Researcher: A lone tryptophan sits in a loop beside the helices of this site on a PIN domain-containing protein from Bacteroidota.

The target is: MGKSYLIDTNVFTKYIQGELSEKGDELLDNIFNTFSCKISVITRIELLSWNTNPTTLSLIEEFINISEEFGLTEDVIGKTSEIRRNLKVRLPDAVIAATAFVNDLILISDNDSDFGKIPSLRYINPTKLK

The starting nanobody, numbered sequentially rather than by antibody convention, is: EVQLVESGGGVVQPGGSLRLSCAASGFNFLFAAMSWVRQAPGKGPEWVSSISGPGDVTLYADSVKGRFTISRDNSKNTLYLQMNSLRPEDTALYYCARDAESLDPGDPGGFYRHSSQGTLVTVSS

Structure prediction before any mutation:
């Protein structure tokens, strides 16, 4: 098994809006072409909460359909709590970071301010890849 | 490198039919909503039709509803526009485009990330 990527909500929406860098687009194209993407249940909730147009909804639904989803297991809950005790990180972001930690995933996100301060988190911001 | 290459234009009599094709490469076709756009001589671009990446959502401008059918074959990375019951006012340069999705619920398409050069459709006696 190759490495897998945990993709957050903003990255997918920016990908379909054309708001990633050229190298970020290439990374996402490769992840989708190799079926190596994963999401948190938080990401599914956020995506399904969008009130948007029908073609965008169609793409969101397909993205969820092809992704492996991770829920709130005991390990994720424990790691989330640890992150929140030690850092000022909003609960949804702490769940996403914890999910990446416990499942040995590379987090793909544009939220440098929250994720950049978490020690040892493997993290890529595809809006800034060059 | 992103490429969009269209074909199928030509001259046809009123009431006739044409099928346009657009071959895509250099991006993930499944996750790209696609559009056909036309530009009549001396006019600005006019949105014609859009189709979602999976192909389960199609949208049409009022001027072409019931006459044009957008489709895609994701196994061949190809977008199609079947144009029936053609009228002289359909005369235009037709091009395909990869959409940048709009989050606006009322907007059937956003601006276009990539466009082809276009194929001329002329409807005249």
């Amino acid at each position: 098994m190759g490495k897998s990527y945990l993709i957050d909500t903003n990255v997918f929406t920016k990908y379909i809006q054309g708001e990633l860098s050229e190298k970020g687009d290439e990374l996402l194209d490769n992840i989708f072409n190799t079926f190596s993407c994963k999401i948190s249940v938080i990401t599914r909730i956020e995506l399904l909460s969008w009130n948007t147009n029908p073609t965008t909804l169609s793409l969101i639904e397909e993205f969820i359909n092809i992704s492996e989803e991770f829920g709130l297991t005991e390990d994720v809950i424990g790691k989330t709590s640890e992150i929140r005790r030690n850092l000022k990180v909003r609960l949804p972001d702490a769940v996403i970071a914890a999910t990446a930690f416990v499942n040995d995933l590379i987090l793909i996100s544009d939220n440098d301010s929250d994720f950049g301060k978490i020690p040892s988190l493997r993290y890529i911001n595809p809006t800034k890849l060059k | 490198e992103v490429q969009l290459v269209e074909s199928g234009g030509g001259v046809v009599q009123p009431g006739g039919s044409l099928r346009l094709s657009c071959a895509a490469s250099g991006f993930n076709f499944l996750f790209a909503a696609m559009s056909w756009v036309r530009q009549a001589p001396g006019k600005g671009p006019e949105w014609v039709s859009s189709i979602s990446g999976p192909g389960d959502v199609t949208l049409y401008a009022d001027s072409v509803k019931g006459r044009f059918t957008i489709s895609r074959d994701n196994s061949k990375n190809t977008l199609y526009l079947q144009m029936n019951s053609l009228r002289p006012e359909d005369t235009a340069l037709y091009y395909c485009a990869r959409d940048a999705e709009s989050l606006d619920p009322g907007d059937p398409g956003g601006f276009y990330r990539h466009s082809s050069q276009g194929t001329l459709v002329t409807v005249s006696s």

Modeller: Every structure and outcome here is a prediction, with no measurements behind it. All swaps are in the binder.

Researcher: If we swap phenylalanine 31 to methionine, does binding suffer?

Modeller: No, predicted binding improves greatly, making this the current lead. Met31 keeps the ring's contacts with target Phe12, Phe32, Glu62 and Phe63 but loses Ile66, while binder Arg98 gains a hydrogen bond to target Tyr15. A flexible chain may fit this aromatic patch more comfortably.

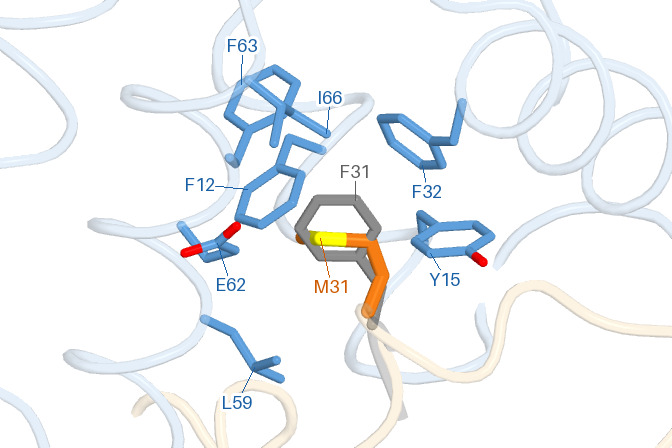
Phenylalanine 31 to methionine, old side chain gray and new orange, with target residues including Phe12, Phe32 and Phe63 in blue. Only one of the repeated predictions is pictured each time, with dashes for its possible hydrogen bonds; the text goes by what most predictions agree on, which may be fewer bonds.

Researcher: Does serine 102 to phenylalanine, with proline 105 to glycine, hold the target more firmly?

Modeller: No, far less firmly in the prediction, with no reliable pose. Ser102's backbone had bonded to target Asn53 and Thr56, and Pro105 had rested against target Asn51 and Thr52. Added bulk or a looser loop could be responsible.

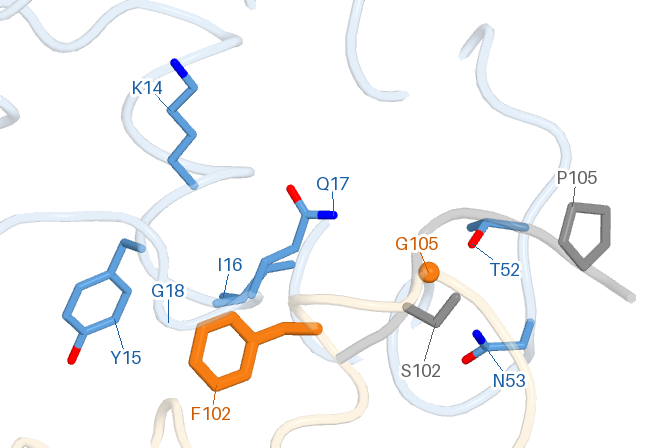
Serine 102 to phenylalanine and proline 105 to glycine, overlaid on the earlier pose near target Ile16, Thr52 and Asn53.

Researcher: Does serine 102 to lysine count as a gain in binding?

Modeller: No, it is computed to be about neutral, so serine stays. The bonds to target Asn53 and Thr56 persist, presumably because they come from the binder's backbone.

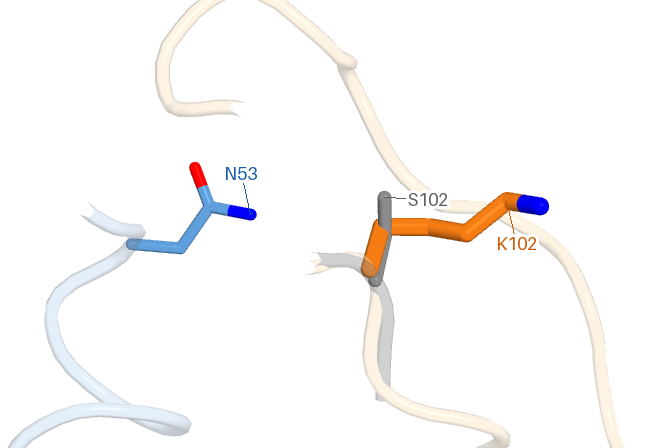
Serine 102 to lysine beside target Asn53.

Researcher: Is the binder improved by serine 102 to arginine plus arginine 113 to alanine?

Modeller: It appears not; predicted binding worsens sharply, and the pose becomes uncertain. Alanine cannot replace Arg113's salt bridge with target Asp25, though this round cannot separate the swaps.

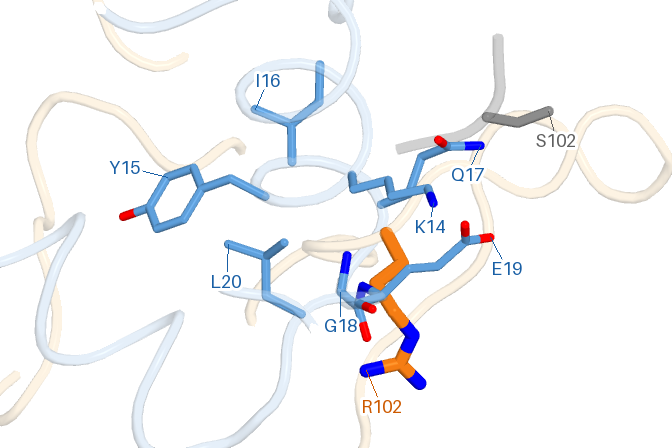
Serine 102 to arginine, overlaid on the earlier pose near target Ile16, Gln17 and Gly18.

Researcher: True or false: arginine 113 to glycine alone outperforms the current lead.

Modeller: False, it is expected to underperform badly, with no convincing placement. Besides pairing with target Asp25, Arg113 had bonded to the target's Tyr15 backbone and lain against Gly18. That long, positive side chain probably anchors this edge.

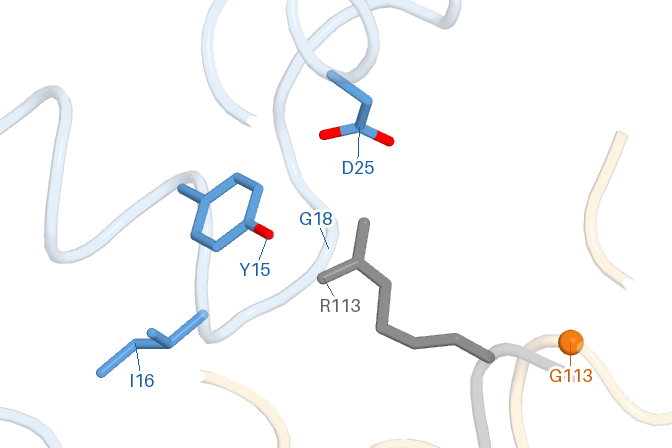
Arginine 113 to glycine, overlaid on the earlier pose near target Tyr15, Gly18 and Asp25.

Researcher: Which way does binding move with alanine 33 to tyrosine?

Modeller: Steeply downward, by prediction. Ala33 only grazes target Leu59, and the variant has no dependable pose. I suspect there is too little room for a ring.

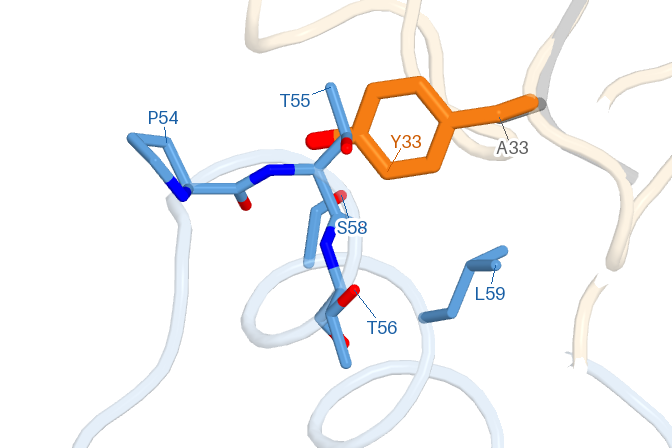
Alanine 33 to tyrosine, overlaid on the earlier pose near target Thr55 and Leu59.

Researcher: Would binding suffer with asparagine 28 to serine and alanine 32 to serine?

Modeller: No, modelled binding improves, and both join the current lead. Ser28 keeps the backbone bond to target Asp29 and contact with Phe32, but drops a hydrogen bond to target Asn33. Binder position 32 still just brushes target Leu59. These contacts don't explain the gain.

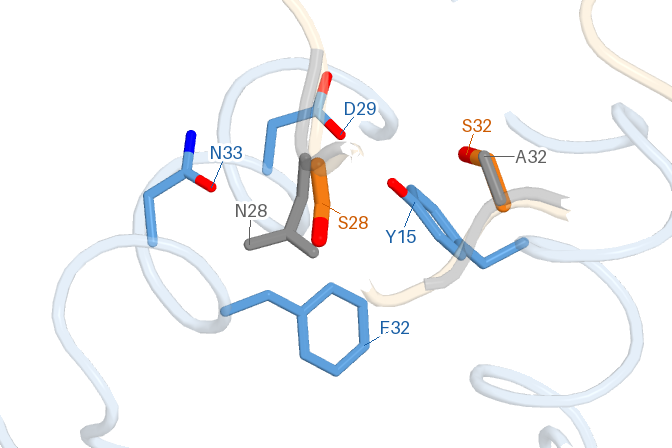
Asparagine 28 to serine and alanine 32 to serine, with target Asp29, Phe32 and Asn33.

Researcher: I'm curious whether proline 54 to histidine with glutamate 101 to phenylalanine gives a firmer hold.

Modeller: No, a much weaker one is predicted. Binder Pro54 had nestled against target Ser58 and Glu62; histidine scarcely reaches Glu62. Phe101 retains the backbone bond to target Ile16 but loses hydrogen bonds to Thr55 and Thr56, and binder Ser102 also releases Thr56. Either swap could be at fault.

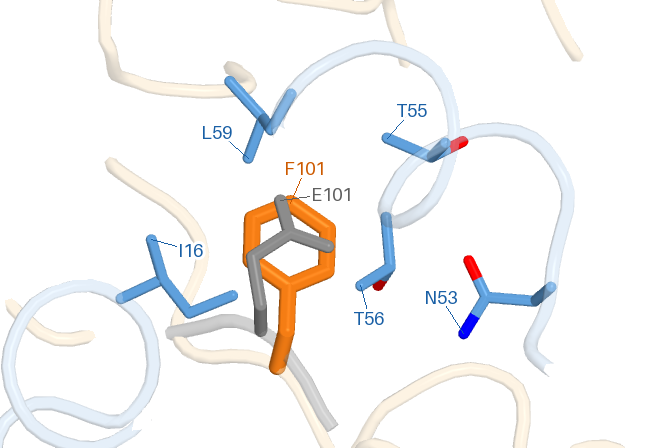
Glutamate 101 to phenylalanine among target Ile16, Thr55, Thr56 and Leu59.

Researcher: Should serine 102 to glycine with leucine 103 to phenylalanine be considered a gain?

Modeller: No, it is a heavy predicted loss. Leu103 had fitted against target Thr13, Gln17 and Trp50, its backbone bonding to Thr52; phenylalanine merely skims target Asn53. Gly102 loses its backbone bonds, and binder Glu101 shifts from target Thr55 toward Trp50, suggesting a displaced loop.

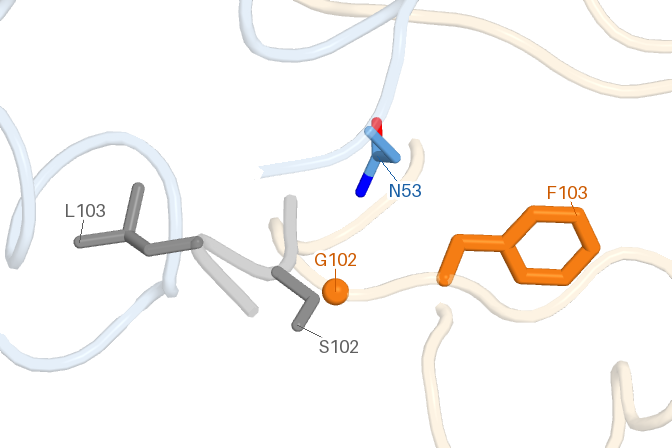
Leucine 103 to phenylalanine and serine 102 to glycine near target Asn53, with the old binder overlaid on the new pose.

Researcher: Does arginine 98 to tyrosine improve the binder?

Modeller: Apparently not; computed binding is far worse, and no trustworthy pose emerges. Arg98 had hydrogen-bonded to target Tyr15, and a rigid, neutral ring may be unable to stand in.

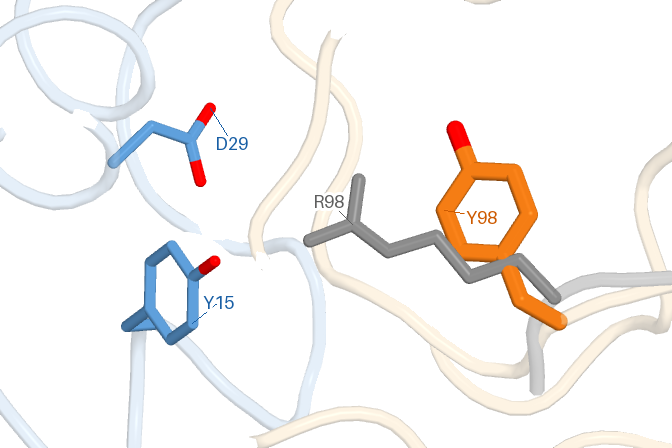
Arginine 98 to tyrosine, overlaid on the earlier pose near target Tyr15 and Asp29.

Researcher: True or false: aspartate 56 to lysine with valine 57 to leucine beats the current lead.

Modeller: False, it is predicted to fall far short, without a settled pose. Asp56 sits near target Glu61, so reversing its charge looks attractive. But it also bonds to target Ser58, while Val57 touches target Pro54, and longer side chains may spoil that fit.

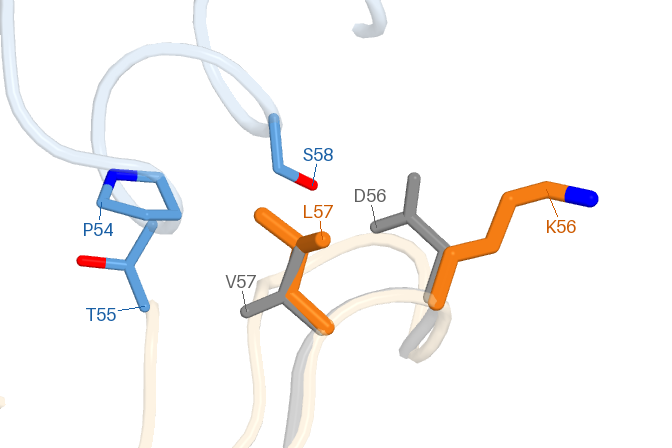
Aspartate 56 to lysine and valine 57 to leucine, overlaid on the earlier pose near target Pro54 and Ser58.

Researcher: Where does binding go with alanine 33 to threonine?

Modeller: Strongly upward in the prediction, and this becomes the current lead. Where alanine hardly met target Leu59, Thr33 sits against target Thr55, and binder Met31 regains contact with target Phe12. Threonine plausibly fills a gap too small for tyrosine.

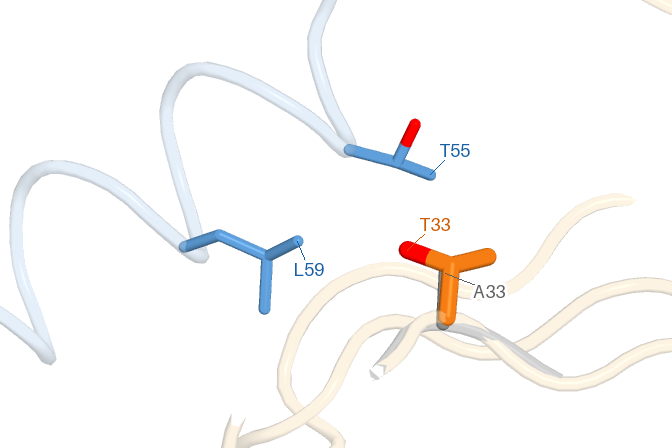
Alanine 33 to threonine beside target Thr55 and Leu59.

Researcher: Would glycine 26 to serine hurt binding?

Modeller: No, predicted binding holds roughly steady, and glycine stays. Either residue makes only glancing contact with target Asp29.

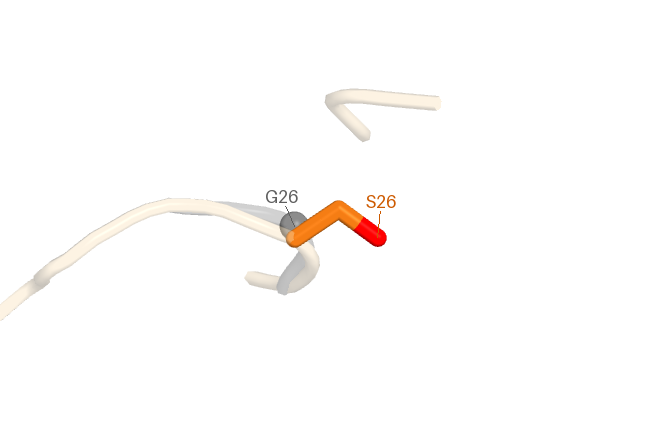
Glycine 26 to serine, with no target residue close enough to draw.

Researcher: Does serine 52 to leucine leave the target more firmly bound?

Modeller: No, much less firmly, as modelled. Leucine touches target Thr55 and Ser58 but loses serine's hydrogen bond to Ser58. Binder Pro54 and Val57 lose contact with target Ser58 and Pro54 respectively, so its bulk may push the loop away.

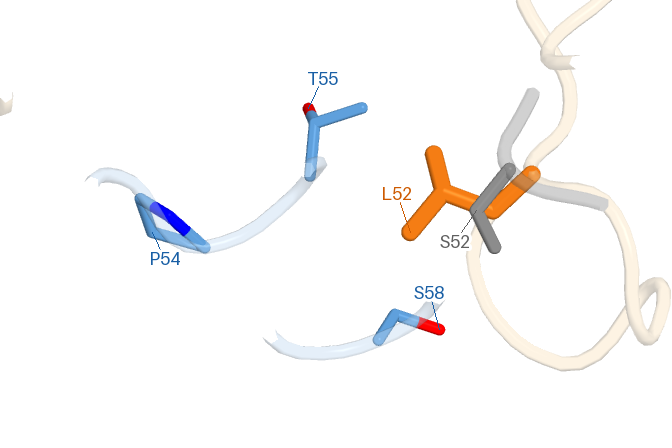
Serine 52 to leucine beside target Pro54, Thr55 and Ser58.

Researcher: Is methionine 31 to leucine with glutamate 101 to alanine a gain?

Modeller: No, predicted binding is about level, so neither is kept. Leu31 holds the aromatic patch except target Phe12. Ala101 keeps the backbone bond to target Ile16 but loses Thr55, Thr56 and Leu59, while binder Asp104 gains a backbone bond to target Asn53. Glutamate's side chain may be dispensable, or the changes may offset each other.

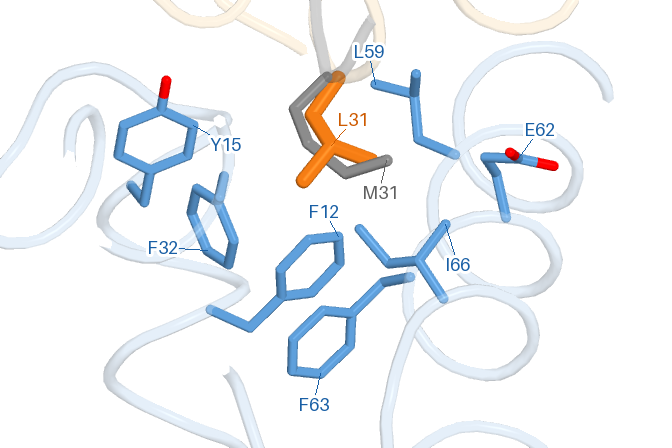
Methionine 31 to leucine among target Phe12, Phe32 and Phe63.

Researcher: Which design ranks best overall?

Modeller: The one combining Ser28, Met31, Ser32 and Thr33, predicted to bind far better than the start, with a confidently modelled interface.

Its sequence is: EVQLVESGGGVVQPGGSLRLSCAASGFSFLMSTMSWVRQAPGKGPEWVSSISGPGDVTLYADSVKGRFTISRDNSKNTLYLQMNSLRPEDTALYYCARDAESLDPGDPGGFYRHSSQGTLVTVSS

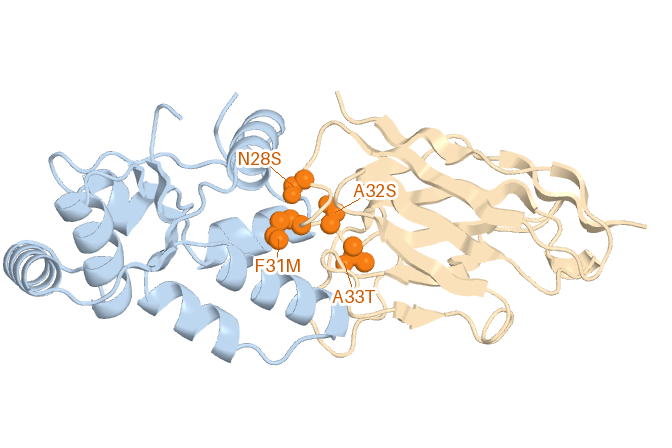
The whole final complex, target pale blue and binder pale orange, with side chains that differ from the start as orange spheres.

Researcher: What does this target want from a binder?

Modeller: The predictions favor a flexible hydrophobic residue at binder position 31 against the target's phenylalanines, and small hydroxyl-bearing residues at 33 and 52 beside target Thr55. They favor arginines at 98 and 113, reaching target Tyr15 and Asp25 respectively, and a loop at 101 to 103 that keeps its backbone bonds, with leucine against target Trp50. Serines at 28 and 32 are supported only as a pair, as are Asp56 and Val57. They disfavor bulk at 33 or 52, a ring at 98, and stripping the side chain from 113.